Designing a minibinder against a Streptomyces YceI family protein

An arginine flanked by valines and other arginines marks the binding site on the strands of this YceI family protein from Streptomyces. A 68-residue minibinder lies across the site with two helices and their connecting loop. None of these binders has been made or assayed, and all structures and outcomes are computed.

Target sequence: MTTKALPAAALPPPPPPAGPDWLPRPGAYTAAPDRCIVELTGRIGPLVTLRRRLVAADASLTVTPEPEHCALSLELTGRPLHGARFTFVSTAIASEDHGSRLTAAGDLALRDGPPTPAVLALRVVERTDDELLVLGVLRLPYRPLHRATGLTLPRTRPADRVRLLVAAEFTCPA

Starting binder: MDREVERAFDIFARLVKRGEDDLDILSAAFYILYDDYKDYYRRRFGEGSFNRRSIRAFFRDLREFLDR

That arginine, target R123, meets binder E20 in the loop and I25 in helix 2. Binder helix 1 covers target V125, E126 and L133, while helix 2 runs past target R163 and L165 toward R51. Each mutant is built on and compared with the current lead, initially the starting binder.

With L15E, in helix 1, predicted binding is sharply reduced. Binder L15 rests against target V125, and the mutant cannot be placed reliably on the target. A carboxylate probably pays too much to shed its water beside this nonpolar side chain.

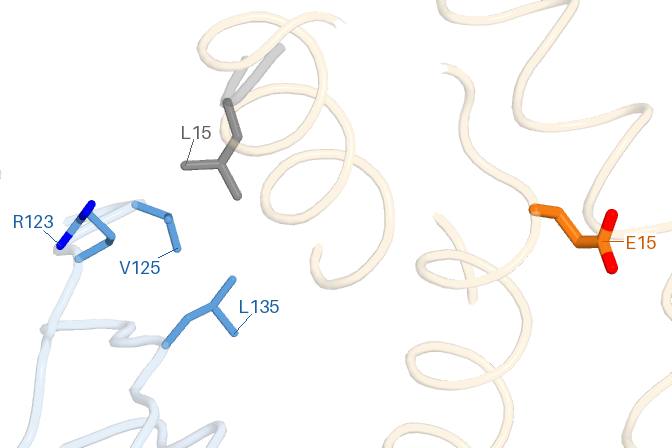
L15E overlaid on the lead's pose near target R123, V125 and L135, with the old side chain gray, the new one orange and target residues blue. In every panel, a dashed line is a polar contact in that particular model; the text follows the consensus of the predictions, so the two can differ.

The loop mutant E20R is expected to be a much weaker binder. Binder E20 forms salt bridges with target R101 and R123, whereas the mutant has no dependable bound model. Reversing the charge likely turns attraction into repulsion.

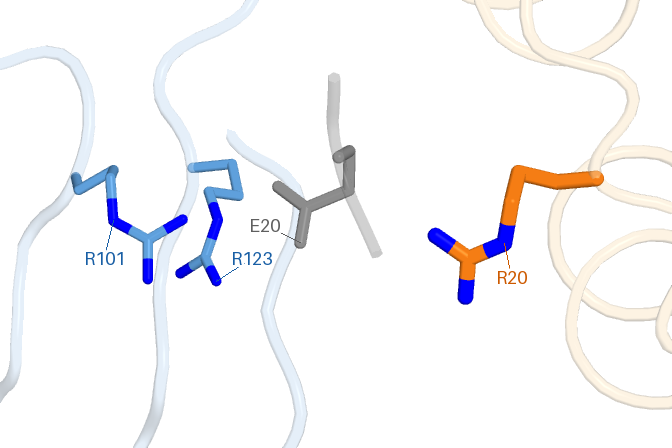
E20R overlaid on the lead's pose, beside target R101 and R123.

E20R/A29V underperforms badly in silico. Binder A29, in helix 2, only grazes target L135, and no convincing complex emerges to show what valine does there. Losing the E20 salt bridges could suffice to explain the result, so the effect of A29V itself is unknown.

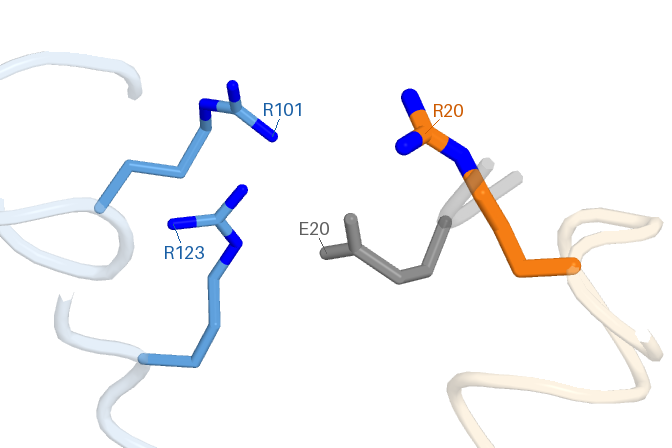
E20R from the double mutant, laid onto the lead's pose with target R101 and R123.

For L15F/E20R, predicted affinity decreases steeply. Phenylalanine keeps the binder position facing target V125 hydrophobic, but the loop again loses its acid for target R101 and R123, and the placement is uncertain. Since E20R does similar damage alone, this says little about the aromatic ring.

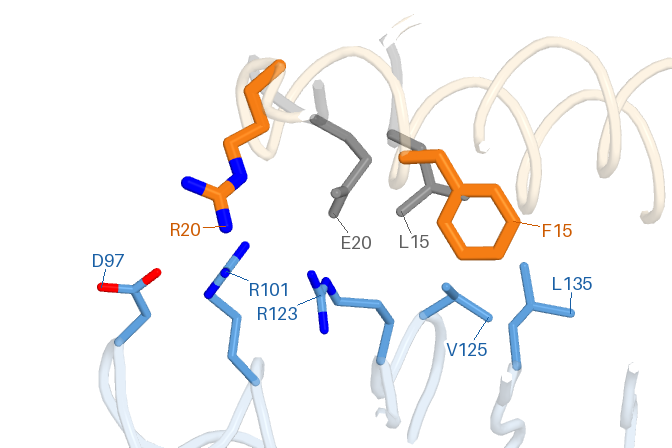
L15F/E20R overlaid on the lead's pose among target D97, R101, R123, V125 and L135.

With D24I, in helix 2, the modelled interface deteriorates severely. Binder D24 pairs with target R43, R139 and R163 and also touches target V137. Isoleucine might suit the valine, but offers the arginines no countercharge, which plausibly explains why no reliable binding arrangement remains.

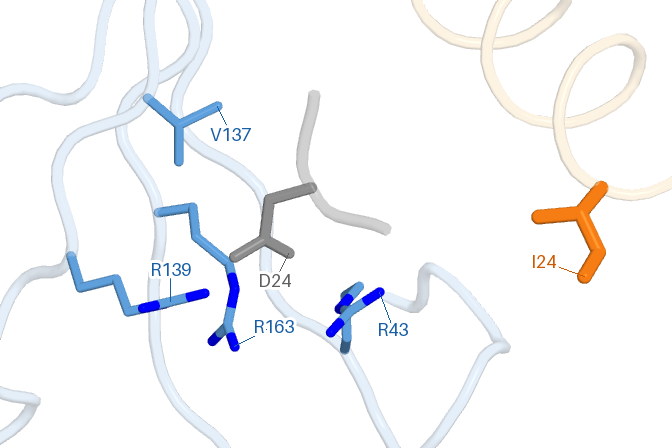
D24I laid onto the lead's pose with target R43, V137, R139 and R163.

L23F/I32V, both in helix 2, leaves predicted binding essentially unchanged. Binder F23 lies against target R43, which L23 hardly reaches, and the smaller V32 keeps the contact that I32 makes with target I37. The mutations may each be neutral or may offset one another, and neither is kept.

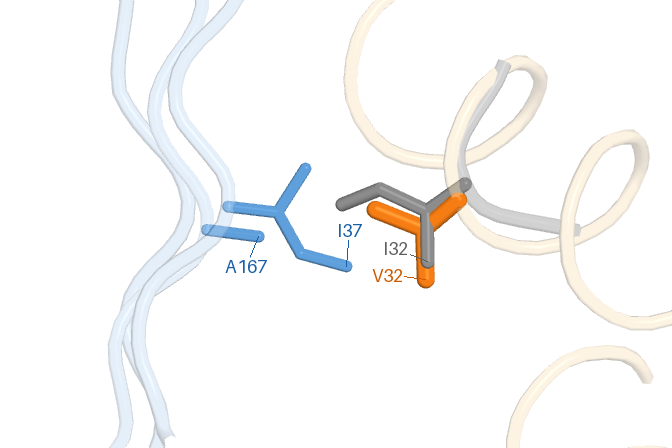
I32V near target I37 and A167, with the old binder laid onto the new pose.

The loop mutation D22E greatly reduces predicted binding. Binder D22 only brushes target R123, yet adding a methylene without altering the charge leaves no trustworthy complex. The contacts do not explain this, though aspartate may help shape the turn into helix 2.

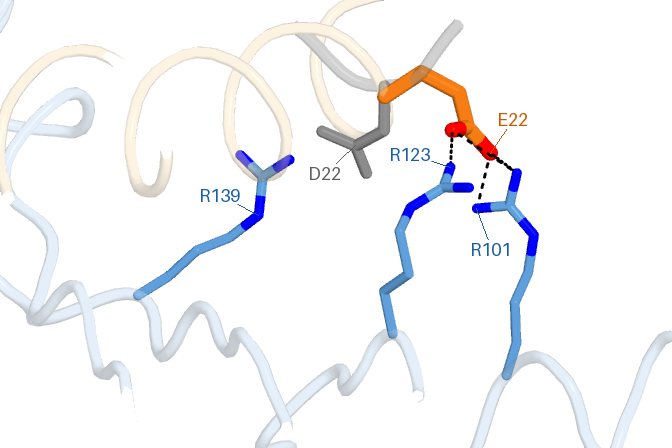
D22E with target R101, R123 and R139.

E20Y/D22K is expected to be a far weaker binder. It removes the acid that pairs with target R101 and R123 and puts a positive charge nearby, and its position on the target is unresolved. Charge mismatch is a reasonable inference, but the two effects cannot be separated.

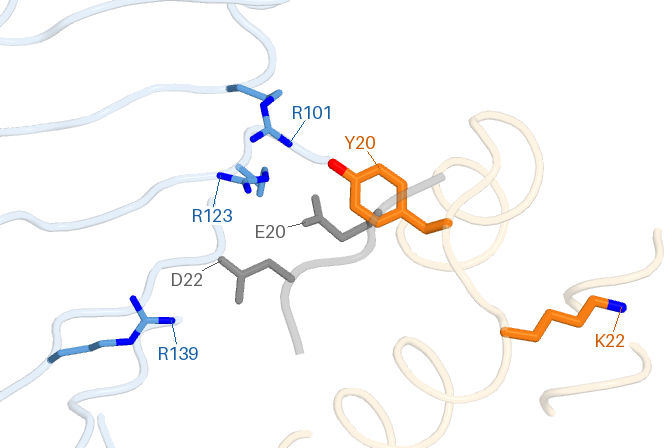
E20Y/D22K overlaid on the lead's pose beside target R101, R123 and R139.

With D10R, in helix 1, the modelled interface improves. Binder D10 has no consistent partner, whereas R10 lies against target E126 and forms a salt bridge with it. Binder I11 also gains contact with target L135, and binder D35 with target R51. A long, positive side chain seems to suit this acidic part of the site. This mutant becomes the current lead.

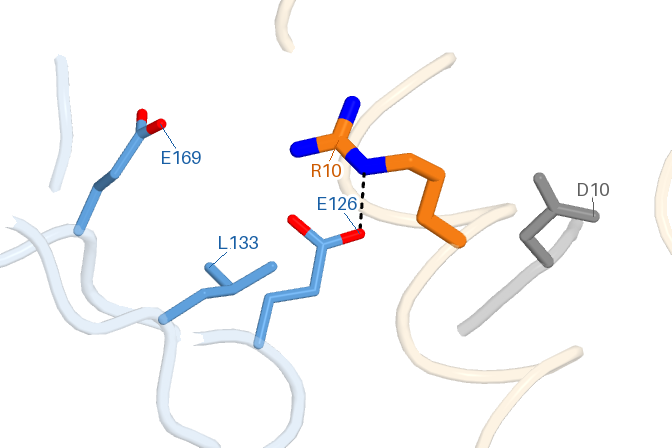
D10R with target E126, L133 and E169.

R18Y/D35N underperforms the current lead in silico. In helix 1, binder R18 hydrogen-bonds to the backbone of target V124 and V125, and tyrosine trades this for contact with target W22. In helix 2, binder N35 still touches target R51 but lacks the aspartate's salt bridge. Either loss could be responsible, despite new contacts from binder Y31 to target T41 and binder D39 to target R51.

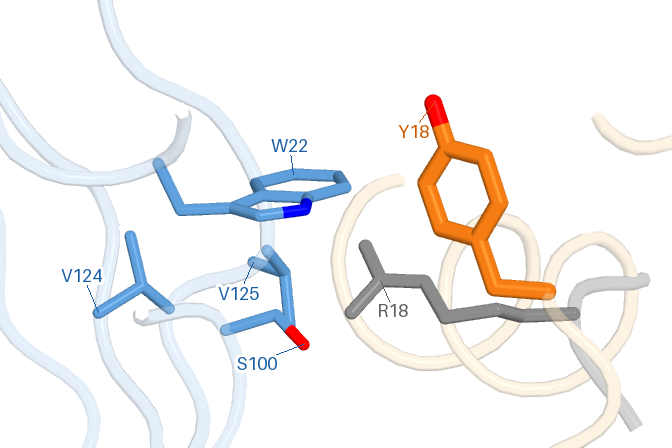
R18Y with target W22, S100, V124 and V125.

For A8L/I32L, predicted affinity increases greatly. In helix 1, binder A8 makes no lasting contact, but L8 reaches target I37. In helix 2, binder I32 touches target I37 and L165, while L32 keeps L165 and meets target E39. Binder E4 also gains contact with target I37 and a salt bridge to target R53, although binder Y31 leaves target V48. The leucines may together fill the space over the strands more completely, but neither can be credited alone. Both join D10R in the current lead.

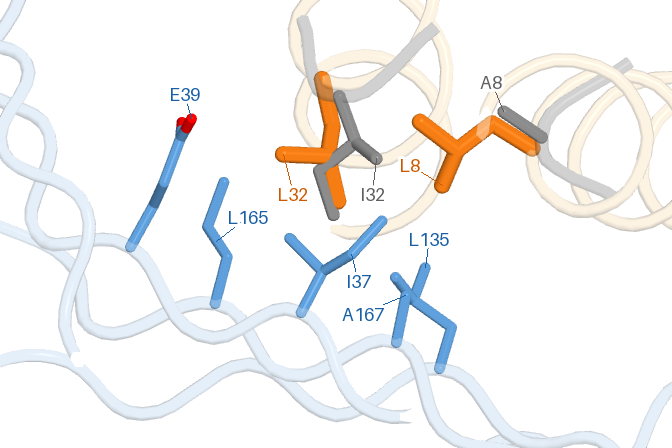
A8L/I32L with target I37, E39, L135, L165 and A167.

Predicted binding is reduced by R18Q. Binder R18 hydrogen-bonds to the backbone of target V124 and leans on V125, while the shorter glutamine only skims these residues and target W22. Binder R14 gains a hydrogen bond to the target V125 backbone but loses its salt bridge to target E126. Together with the tyrosine mutant, this suggests that arginine's reach to the backbone matters.

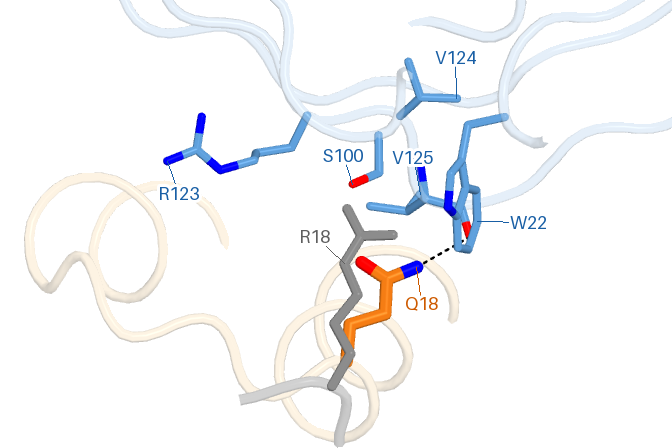
R18Q with target W22, S100, R123, V124 and V125.

With R7F/S27D, the modelled interface deteriorates. Binder R7, in helix 1, pairs with target E169 despite the nearby positive charge of target R35. F7 touches more of the target, adding I37, A167 and A168, but forfeits that salt bridge. In helix 2, binder D27 pairs with target R43 and R163 where serine has no regular partner, while binder I25 loses target V137. The added contacts apparently do not repay the losses.

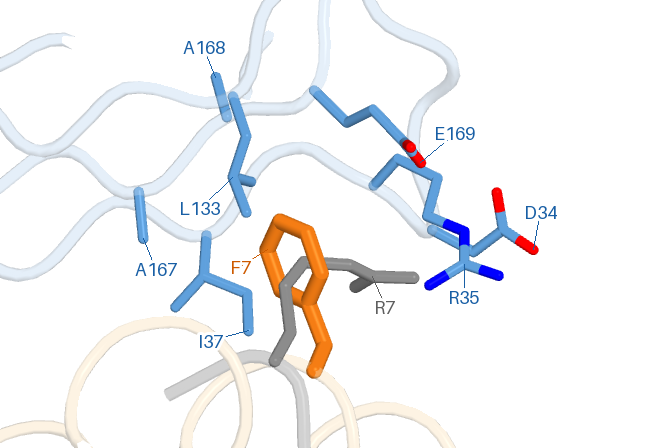
R7F from R7F/S27D, with target R35, I37, L133, A167 and E169.

R7F/Y40E underperforms by a wide margin in silico. Binder F7 again exchanges the salt bridge to target E169 for broader packing. Binder R10 switches from target E126 to E169 and leaves target L133, and binder I25 again loses target V137. Binder position 40, in helix 2, has no persistent target contact as either residue, so any cost there may be indirect, perhaps through the binder's fold.

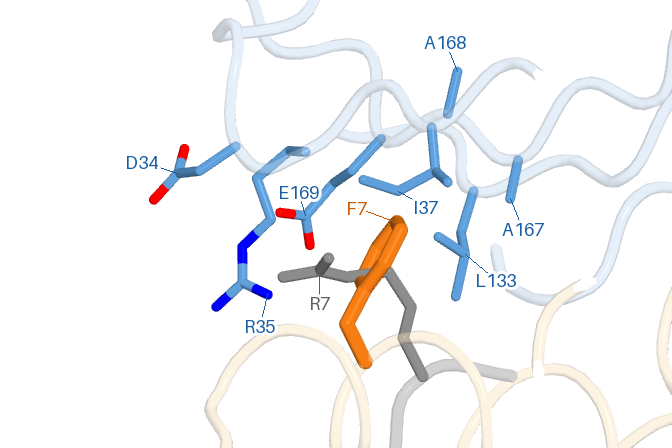
R7F from R7F/Y40E, with target R35, I37, L133, A167 and E169.

S27D/Y31D, in helix 2, is expected to be a weaker binder. Binder Y31 rests on target R43, whereas D31 forms salt bridges with target R43 and R163, which binder D27 scarcely reaches. Meanwhile, salt bridges from binder D24 to target R163 and binder D39 to target R51 disappear. The added acids may simply compete for an arginine that already has a partner, while giving up aromatic packing.

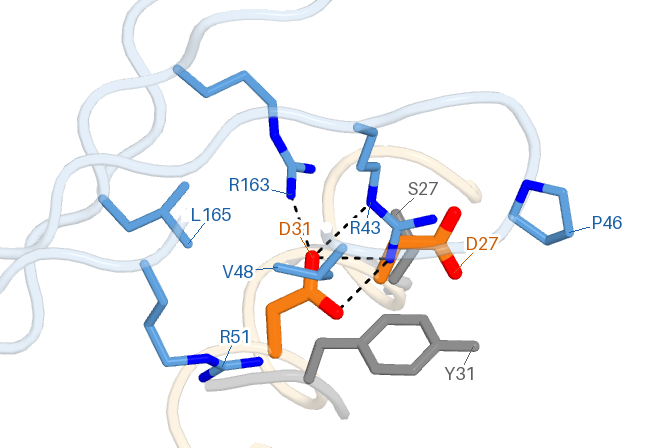
S27D/Y31D with target R43, P46, V48, R51, R163 and L165.

The best design overall is A8L/D10R/I32L, which has a confidently modelled interface and far outperforms the starting binder in silico.

Final binder: MDREVERLFRIFARLVKRGEDDLDILSAAFYLLYDDYKDYYRRRFGEGSFNRRSIRAFFRDLREFLDR

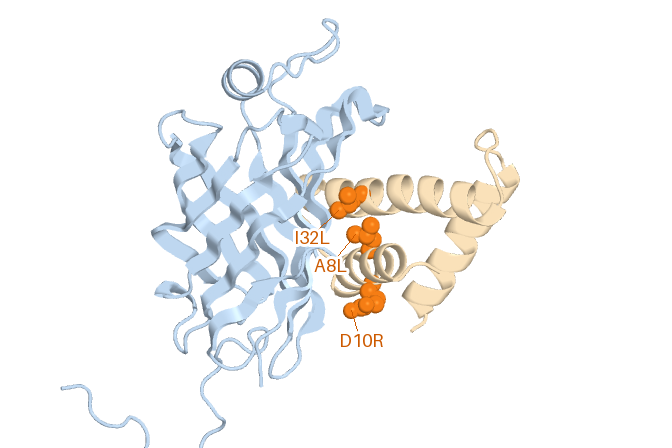
The final complex, with the target pale blue, the binder pale orange and the side chains of A8L/D10R/I32L as orange spheres.

The predictions favor a hydrophobic center bordered by locally matched charges. In the center, binder I11, L15, I25 and A28 cover target V125, L133, L135, V137 and L165, and leucines introduced together at binder positions 8 and 32 pack against target I37, E39 and L165. Along helix 1, the models prefer arginine at position 10 for target E126, at 18 for the target V124 backbone, and probably at 7 for target E169. The basic side of the site calls for acids, with binder E20 facing target R101 and R123, and binder D24 facing target R139 and R163. Binder position 22 is best left as aspartate.

The predictions argue against an acid at binder position 15, positive charge at 20 and a hydrophobic replacement at 24. They also give no support to trading established polar contacts for aromatic packing at binder positions 7 and 18, or to crowding more acids into 27 and 31.